How does a small helical protein hold a surface that is greasy in the middle and charged at its edges? That is the problem posed by the target, a DUF2007 domain-containing protein from Hyphomicrobium sp. The binder is a minibinder of 83 residues.

Target sequence: MFAELIRTDDAVLVSYVAALLRDRGIQPTILDWNVSQLHGAVGWQPQRILVDDDDWAAARLFLIEAGLGAWISERHHD

Starting binder sequence: SMSEEDRRAALKDFLKDLRKFLKRVRALRRRIRKGGKDADEDDKKKLRELLKEYRFLLRGARRLFSSEKEQKEIKDFLKKYGN

This is the structural model for those sequences.
């Protein structure tokens, strides 16, 4: 159903990619995780940008056209 | 395609995250400066990569948020929070 397009700890990259995909009519799903709140210090956790499986190939091409190919997650094919 | 309201929200989110990103850059620069000649080479490499990504993403954002109003907002942000 969903496929991971990008996994990164770069929040500005996530915001940009989300805007790019929405502009292209592709709906992103952003997943965040916080690992620790024990001492007010937190390690950054990767954010994941997911898209519908049906959109993954088009989203990948849009990212490549935008020069973001190096950030695309490994192929999710089984 | 985004509506004008969706574009405004997206730009706001991008600049909010960019401000946090710039705080990280400043902190890393400070750590490298504090280390002097003993500064961690991994930190220096990370800073170069962050600045490269920053310039690339900013250029992409200027193309995406191309209206005169959006361009002015980006310019004003950089004047306030950029180097």
């Amino acid at each position: 159903m969903f496929a991971e397009l990008i996994r990164t700890d770069d929040a500005v990259l996530v915001s940009y990619v989300a805007a790019l995909l929405r502009d292209r009519g592709i709906q992103p799903t952003i997943l965040d995780w916080n690992v620790s709140q024990l001492h007010g210090a937190v390690g950054w956790q990767p954010q994941r940008i997911l898209v519908d499986d049906d959109d993954w190939a088009a989203a990948r091409l849009f990212l490549i056209e935008a020069g973001l190919g190096a950030w695309i997650s490994e192929r999710h094919h089984d | 395609s985004m509506s004008e309201e969706d574009r405004r929200a997206a730009l706001k989110d991008f600049l909010k995250d960019l401000r946090k990103f710039l705080k990280r850059v400043r902190a890393l620069r400070r750590r490298i400066r504090k280390g002097g000649k003993d500064a961690d080479e991994d930190d220096k490499k990370k800073l170069r990569e962050l600045l490269k990504e920053y310039r690339f993403l900013l250029r992409g954002a200027r193309r995406l948020f191309s209206s005169e109003k959006e361009q002015k907002e980006i310019k004003d942000f950089l004047k306030k929070y950029g180097n």

The target's site centres on a helix that offers Val12, Leu13, Tyr16 and Ala19, with Ser15 as a polar spot among them. Acidic residues flank it: Asp23 further along the helices, and Asp9 and Asp10 in a loop. Gly67, Leu68 and Trp71 form another loop surface nearby. A binder must bury the greasy part and answer the charges.

In the starting binder, Phe14, Asp17, Leu18 and Phe21 of helix 1 and Leu57 and Leu64 of helix 2 cover the target's central helix. Binder Phe56 meets the target's Gly67 and Leu68. Binder Met2 lies against target Arg22 and Asp23, and binder Arg7 forms a salt bridge with that same Asp23. Binder Glu53 sits close to target Asp10, so two negative charges face each other.

All effects described here, structures and outcomes alike, are what a structure prediction model expects; none is measured, and real binding may differ. Each candidate is compared with the parent sequence, the best design so far.

## Asp13 and Leu18

Problem: Two helix 1 residues change together. Would p.Asp13Leu/p.Leu18Met likely compromise the hold of the binder on the target?

Solution: Yes, the predicted hold is weaker, and the parent sequence stays. In the parent, binder Asp13 only grazes target Ser15, while binder Leu18 rests on target Val12. The model finds no dependable placement for the variant, so its new contacts cannot be read. Leucine at position 13 may suit a polar neighbour such as serine poorly, but the pair cannot be separated.

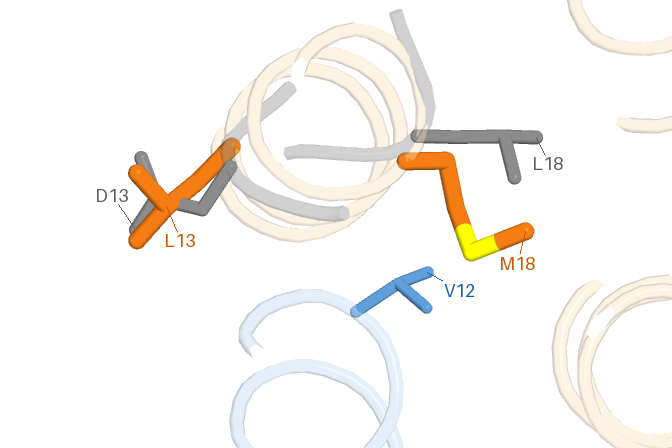
Close-up of p.Asp13Leu/p.Leu18Met laid onto the earlier design's pose, with the old side chains gray, the new ones orange and target Val12 blue. Throughout, dashed lines are the polar contacts of just the one model drawn; the text counts only contacts that most of the models share.

## Asp13 and Phe65

Problem: Characterise the effect of p.Asp13Glu/p.Phe65Tyr on predicted binding to the target. One substitution lengthens an acid in helix 1; the other adds a hydroxyl to a loop aromatic.

Solution: Unfavourable: binding is expected to suffer, and the parent sequence is kept. Binder Asp13 and Phe65 have only marginal contact with target Ser15 and Ala19 respectively, and the variant's pose is too uncertain to show what replaces them. Both changes are modest, and the contacts do not explain the decline.

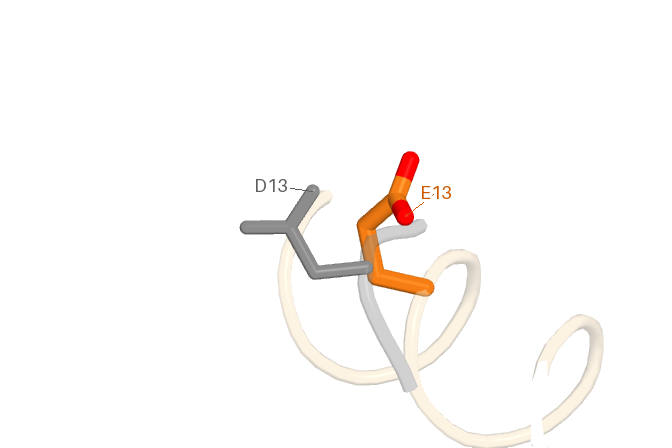
Close-up of p.Asp13Glu, with no target residue close enough to be drawn.

## Leu57 and Gln71

Problem: I'm tempted to drop p.Leu57Ile/p.Gln71Asn from the panel. One change reshapes a greasy side chain in helix 2; the other shortens a polar one in helix 3. Would that mean missing a better predicted binder?

Solution: Yes, keep it; it is predicted to bind far better and becomes the new parent sequence. Binder residue 57 touches target Val12, Leu13 and Tyr16 both before and after, and residue 71 has no steady contact in either form. Isoleucine keeps the greasy character this patch favours, but the listed contacts do not account for so large a gain, nor show which substitution brings it.

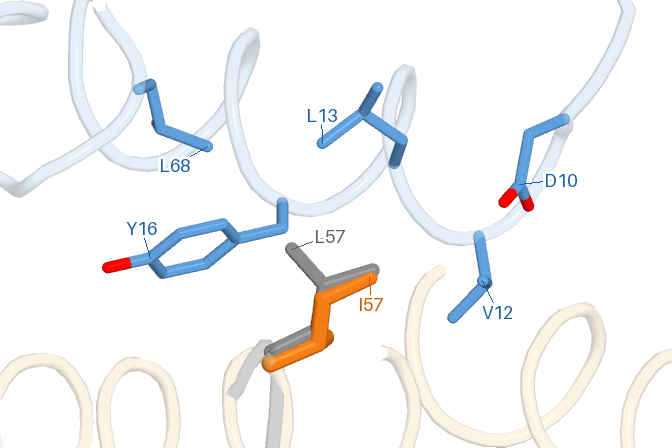
Close-up of p.Leu57Ile, with target Asp10, Val12, Leu13, Tyr16 and Leu68 drawn.

## Phe21

Problem: Would p.Phe21Tyr, which adds one hydroxyl to a helix 1 aromatic, likely compromise the hold of the binder on the target?

Solution: Yes, severely, according to the prediction; the parent sequence stays. Binder Phe21 lies against target Val12, and tyrosine still does. The contact survives while the ranking falls, so a plausible reason is the cost of placing a polar hydroxyl in greasy surroundings. As this is a single substitution, the loss belongs to it alone.

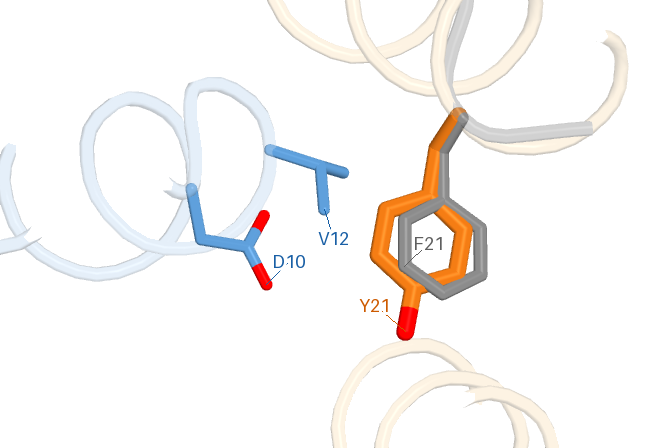
Close-up of p.Phe21Tyr, with target Asp10 and Val12 drawn.

## Phe14

Problem: Characterise the effect of p.Phe14Met on predicted binding to the target. A flat aromatic ring in helix 1 gives way to a flexible, still greasy chain.

Solution: Strongly unfavourable: binding is expected to suffer badly, and the candidate is set aside. In the parent, binder Phe14 covers target Val12 and Tyr16. With methionine, the model no longer commits to a pose. Losing the ring is the likely problem, since greasiness alone is retained here and does not suffice.

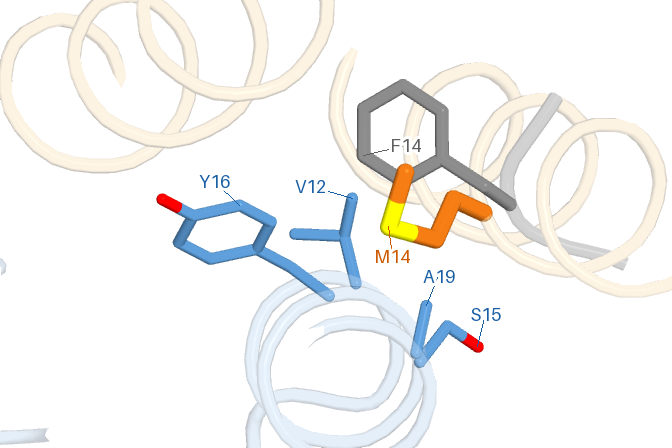
Close-up of p.Phe14Met laid onto the earlier design's pose, with target Val12, Ser15, Tyr16 and Ala19 drawn.

## Met2 and Phe56

Problem: I'm tempted to drop p.Met2Ile/p.Phe56Trp from the panel. It puts a branched side chain in the first loop and a larger aromatic in helix 2. Would that mean missing a better predicted binder?

Solution: No, drop it; predicted binding declines sharply and the parent sequence remains. Binder Met2 reaches target Arg22 and Asp23, and binder Phe56 covers target Gly67 and Leu68. Neither contact can be confirmed in the variant, whose placement is uncertain. Tryptophan may be too bulky beside the Gly67 loop, though the isoleucine could equally be to blame.

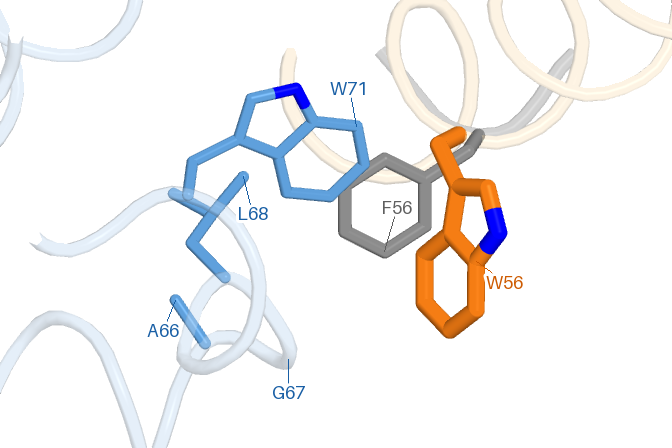
Close-up of p.Phe56Trp laid onto the earlier design's pose, with target Ala66, Gly67, Leu68 and Trp71 drawn.

## Phe14 and Arg24

Problem: Would p.Phe14Ser/p.Arg24Lys likely compromise the hold of the binder on the target? The first substitution swaps a large ring for a small polar group; the second keeps a positive charge.

Solution: Yes, the predicted hold is much weaker, and the parent sequence is retained. Binder Phe14 covers target Val12 and Tyr16, whereas binder Arg24 has no steady partner at this stage. The model cannot settle the variant's pose. Serine is too small and polar to replace the ring's greasy surface, a likely cause, although the lysine's share is unknown.

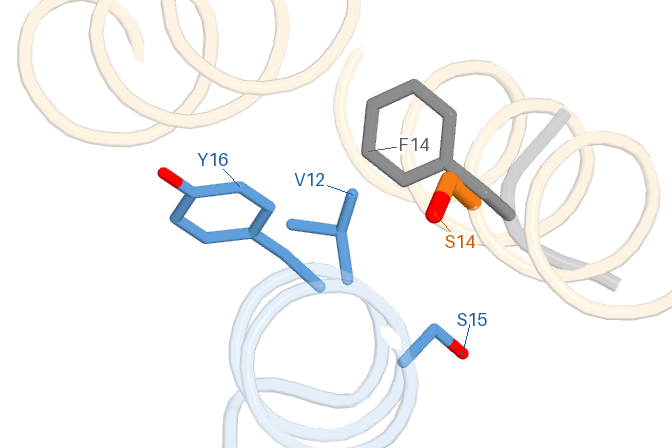
Close-up of p.Phe14Ser laid onto the earlier design's pose, with target Val12, Ser15 and Tyr16 drawn.

## Met2 and Arg24

Problem: Characterise the effect of p.Met2Ile/p.Arg24Lys on predicted binding to the target. Both substitutions preserve the broad character of the side chain, greasy in the loop and positive in helix 1.

Solution: Very unfavourable: binding is expected to drop a long way, and nothing is carried forward. Binder Met2 touches target Arg22 and Asp23; binder Arg24 has no lasting contact. The variant gives no trustworthy pose to compare. Isoleucine is shorter and stiffer than methionine and may reach these residues less well, but the two effects remain entangled.

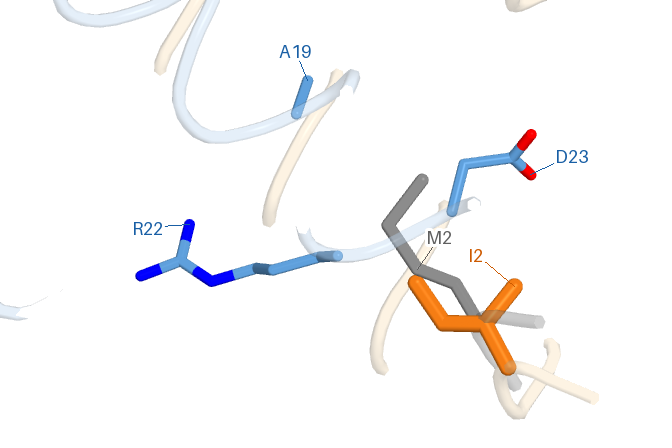
Close-up of p.Met2Ile, with target Ala19, Arg22 and Asp23 drawn.

## Ala10 and Glu53

Problem: I'm tempted to drop p.Ala10Leu/p.Glu53Asp from the panel. It enlarges a small helix 1 residue and shortens an acid in helix 2. Would that mean missing a better predicted binder?

Solution: No, drop it; predicted binding is far worse and the parent sequence stands. Binder Ala10 makes only slight contact with target Ala19, and binder Glu53 sits near target Asp10, negative against negative. The variant's own contacts are unclear. Aspartate keeps the unfavourable charge, so that substitution offers no obvious relief, and the larger leucine may also crowd its surroundings.

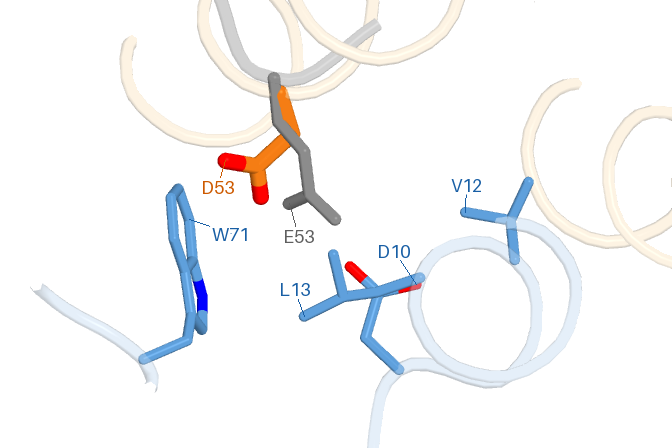
Close-up of p.Glu53Asp laid onto the earlier design's pose, with target Asp10, Val12, Leu13 and Trp71 drawn.

## Ser1 and Leu64

Problem: Would p.Ser1Glu/p.Leu64Tyr likely compromise the hold of the binder on the target? An acid enters the first loop, and a polar-tipped ring enters helix 2.

Solution: Yes, the prediction is for a much weaker hold, so the parent sequence stays. Binder Ser1 has a backbone-to-backbone hydrogen bond with target Asp23, and binder Leu64 covers target Tyr16, Ala19 and Asp23. No reliable pose emerges for the variant. Glutamate brings a negative charge towards an aspartate, a plausible penalty, but the tyrosine may contribute as well.

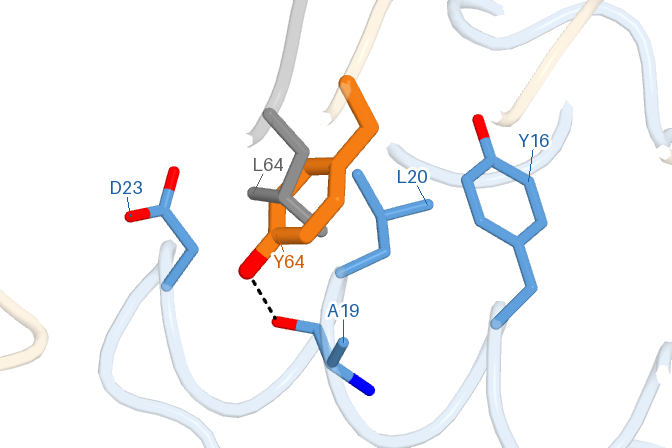
Close-up of p.Leu64Tyr, with target Tyr16, Ala19, Leu20 and Asp23 drawn.

## Ser1 and Arg7

Problem: Characterise the effect of p.Ser1Asn/p.Arg7Glu on predicted binding to the target. The second substitution reverses a charge in helix 1.

Solution: Markedly unfavourable: binding is expected to suffer, and the parent sequence is kept. Binder Arg7 forms a salt bridge with target Asp23, the residue that binder Ser1 also meets through its backbone. The model offers no firm pose for the variant. Glutamate cannot form that salt bridge and would repel the aspartate, the likeliest reason, though the Ser1 change is not tested apart.

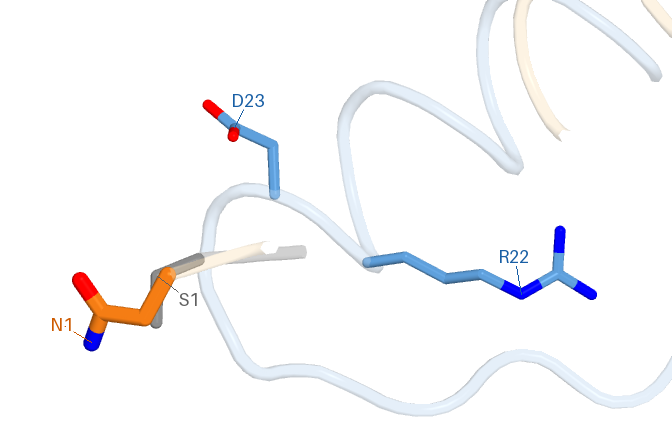
Close-up of p.Ser1Asn laid onto the earlier design's pose, with target Arg22 and Asp23 drawn.

## Asp17 and Glu53

Problem: I'm tempted to drop p.Asp17Asn/p.Glu53Lys from the panel. It neutralises one acid in helix 1 and reverses another in helix 2. Would that mean missing a better predicted binder?

Solution: Yes, keep it; it is predicted to bind better and becomes the new parent sequence. Binder Asn17 keeps the hydrogen bond to target Ser15 and the contacts with Ala11 and Val12. Binder Lys53 replaces a like-charge clash with a salt bridge to target Asp10 and also touches Trp71. Elsewhere, binder Asp13 gains a hydrogen bond to target Ser15, and binder Phe56 reaches Trp71. The charge reversal is a sensible explanation, but the pair is untested separately.

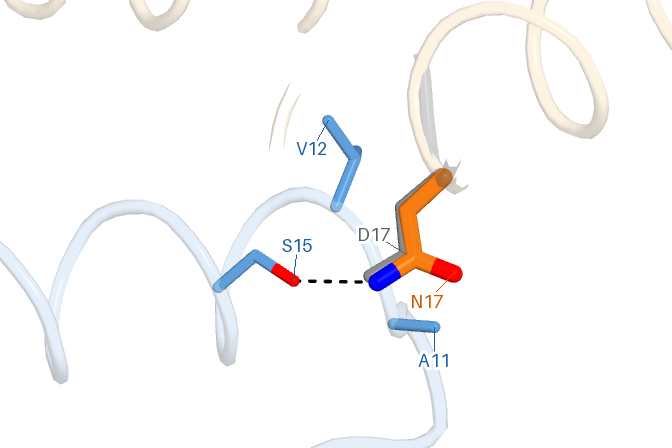
Close-up of p.Asp17Asn, with target Ala11, Val12 and Ser15 drawn.

## Phe56

Problem: Would p.Phe56Val, which trades a large ring in helix 2 for a small branched side chain, likely compromise the hold of the binder on the target?

Solution: Unlikely; the hold is predicted to tighten, and valine joins the parent sequence. Binder Val56 still meets target Gly67, Leu68 and Trp71, all touched by the phenylalanine. Binder Phe21 now also touches target Asp10, and binder Arg24 gains a salt bridge with it. A smaller greasy group may simply fit this loop better.

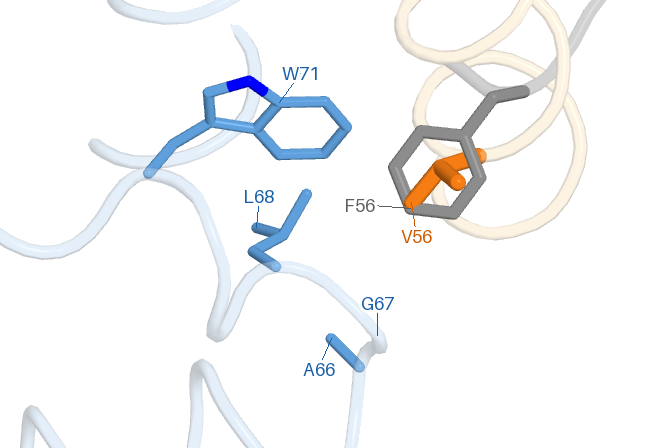
Close-up of p.Phe56Val, with target Ala66, Gly67, Leu68 and Trp71 drawn.

## Leu18 and Glu49

Problem: Characterise the effect of p.Leu18Arg/p.Glu49Leu on predicted binding to the target. A greasy helix 1 residue becomes charged, and a charged helix 2 residue becomes greasy.

Solution: Unfavourable by a wide margin: binding is expected to suffer, and the parent sequence holds. Binder residue 18 goes from resting on target Val12 to grazing it, while residue 49 has no steady contact in either form. New touches by binder Ala61 and Phe65 on target Tyr16 and Ala19 do not compensate for the overall loss. A charge beside valine is a likely cause, with the Glu49 change unresolved.

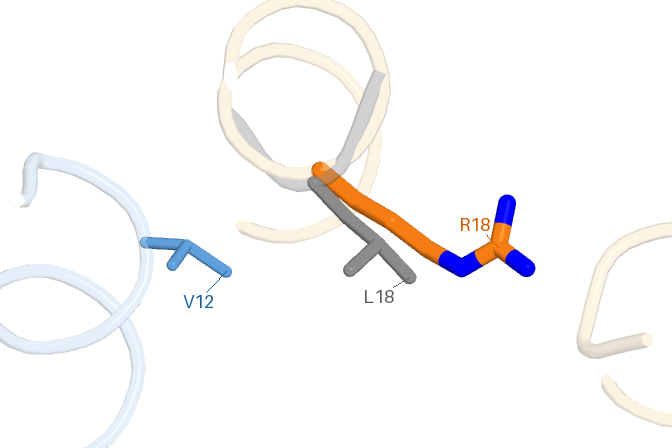
Close-up of p.Leu18Arg, with target Val12 drawn.

## Ile57

Problem: I'm tempted to drop p.Ile57Tyr from the panel. It places a polar-tipped ring in the middle of helix 2's contact face. Would that mean missing a better predicted binder?

Solution: No, drop it; predicted binding declines, and isoleucine stays. Binder Tyr57 gains a hydrogen bond to target Asp10 and keeps Val12 and Leu13, but loses Tyr16. Binder Arg24 loses its salt bridge with Asp10, and binder Val56 loses Gly67 and Trp71. The larger side chain probably disturbs its neighbours, costing more than its new hydrogen bond returns.

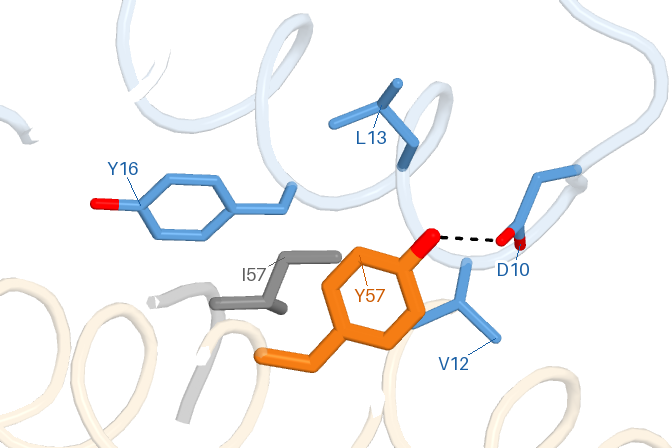
Close-up of p.Ile57Tyr, with target Asp10, Val12, Leu13 and Tyr16 drawn.

## Arg7 and Phe14

Problem: Would p.Arg7Asn/p.Phe14Tyr likely compromise the hold of the binder on the target? One substitution removes a positive charge, and the other adds a hydroxyl to a ring.

Solution: Yes, the predicted hold is far weaker, and neither change is adopted. Binder Asn7 has no steady contact, so the salt bridge with target Asp23 is gone. Binder Tyr14 keeps Val12 and Tyr16 but loses Ser15. The salt bridge between binder Arg24 and target Asp10 also disappears. Loss of charge pairing is a reasonable explanation, though the tyrosine's part cannot be isolated.

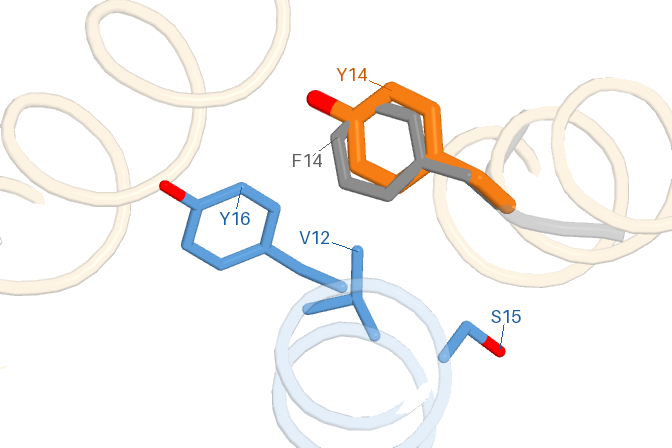
Close-up of p.Phe14Tyr, with target Val12, Ser15 and Tyr16 drawn.

## Leu18

Problem: Characterise the effect of p.Leu18Lys on predicted binding to the target. This is a lone swap of a greasy side chain for a positively charged one.

Solution: Severely unfavourable: binding is expected to suffer, and leucine remains in the parent sequence. Binder Leu18 rests on target Val12; lysine makes only slight contact with it. A charged group is a poor match for valine, and here no second substitution shares the blame.

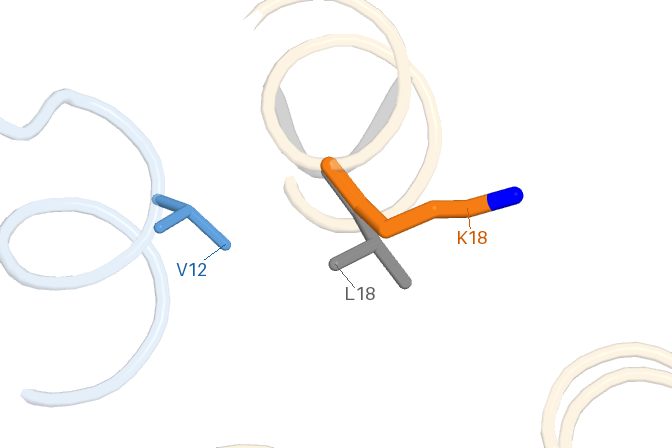
Close-up of p.Leu18Lys, with target Val12 drawn.

## Lys53

Problem: I'm tempted to drop p.Lys53Arg from the panel. It keeps the positive charge in helix 2 but changes the group that carries it. Would that mean missing a better predicted binder?

Solution: No, drop it; predicted binding declines, and lysine stays. Both side chains form a salt bridge with target Asp10 and touch Trp71, so the listed contacts do not explain the difference. Arginine's bulkier head group may fit less comfortably, but that is only a possibility.

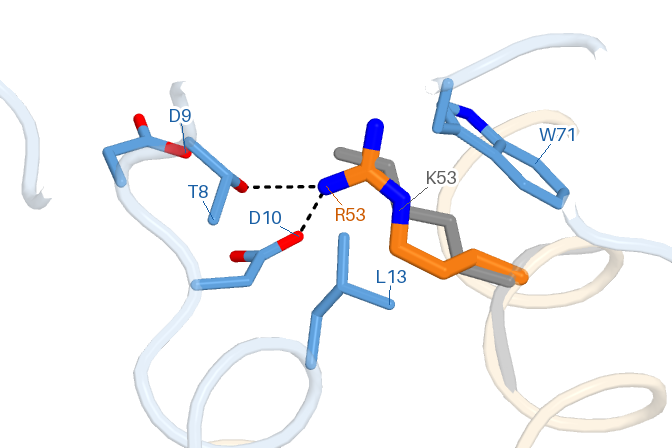
Close-up of p.Lys53Arg, with target Thr8, Asp9, Asp10, Leu13 and Trp71 drawn.

## The final design

Which sequence is left? The best design carries p.Asp17Asn/p.Glu53Lys/p.Phe56Val/p.Leu57Ile/p.Gln71Asn and is predicted to bind far better than the starting one.

Final binder sequence: SMSEEDRRAALKDFLKNLRKFLKRVRALRRRIRKGGKDADEDDKKKLRELLKKYRVILRGARRLFSSEKENKEIKDFLKKYGN

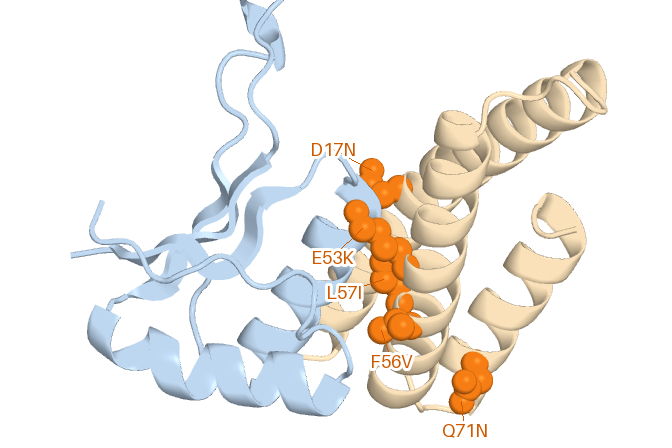
The whole final complex, target pale blue and binder pale orange, with the side chains that differ from the start as orange spheres.

## What this target wants from a binder

Which positions carry the interface? The predictions favor a greasy core facing the target's Val12, Leu13 and Tyr16. Binder position 18 wants leucine: lysine alone is costly, and arginine fails in company. Position 21 wants phenylalanine rather than tyrosine. Position 14 also favors phenylalanine; methionine alone fails, while serine and tyrosine fail only alongside other changes. At position 57, isoleucine is preferred to tyrosine, and its advantage over leucine is tied to the Gln71 change.

What suits the edges? Positive charge opposite the target's acids is favored. Binder Arg7 pairs with Asp23, and both replacements rank far worse, though each came with a partner. Binder Lys53 pairs with Asp10 and is preferred to arginine; its gain over glutamate arrived together with Asn17, which keeps a hydrogen bond to Ser15. Near Gly67, Leu68 and Trp71, a compact valine at position 56 is preferred to phenylalanine.

What should be avoided? The predictions speak against charge over Val12, a hydroxyl on the ring at position 21, and a bulky polar ring at position 57. Changes at Met2 and Leu64 also accompany large declines, but never alone, so keeping those residues is the cautious choice rather than a proven rule.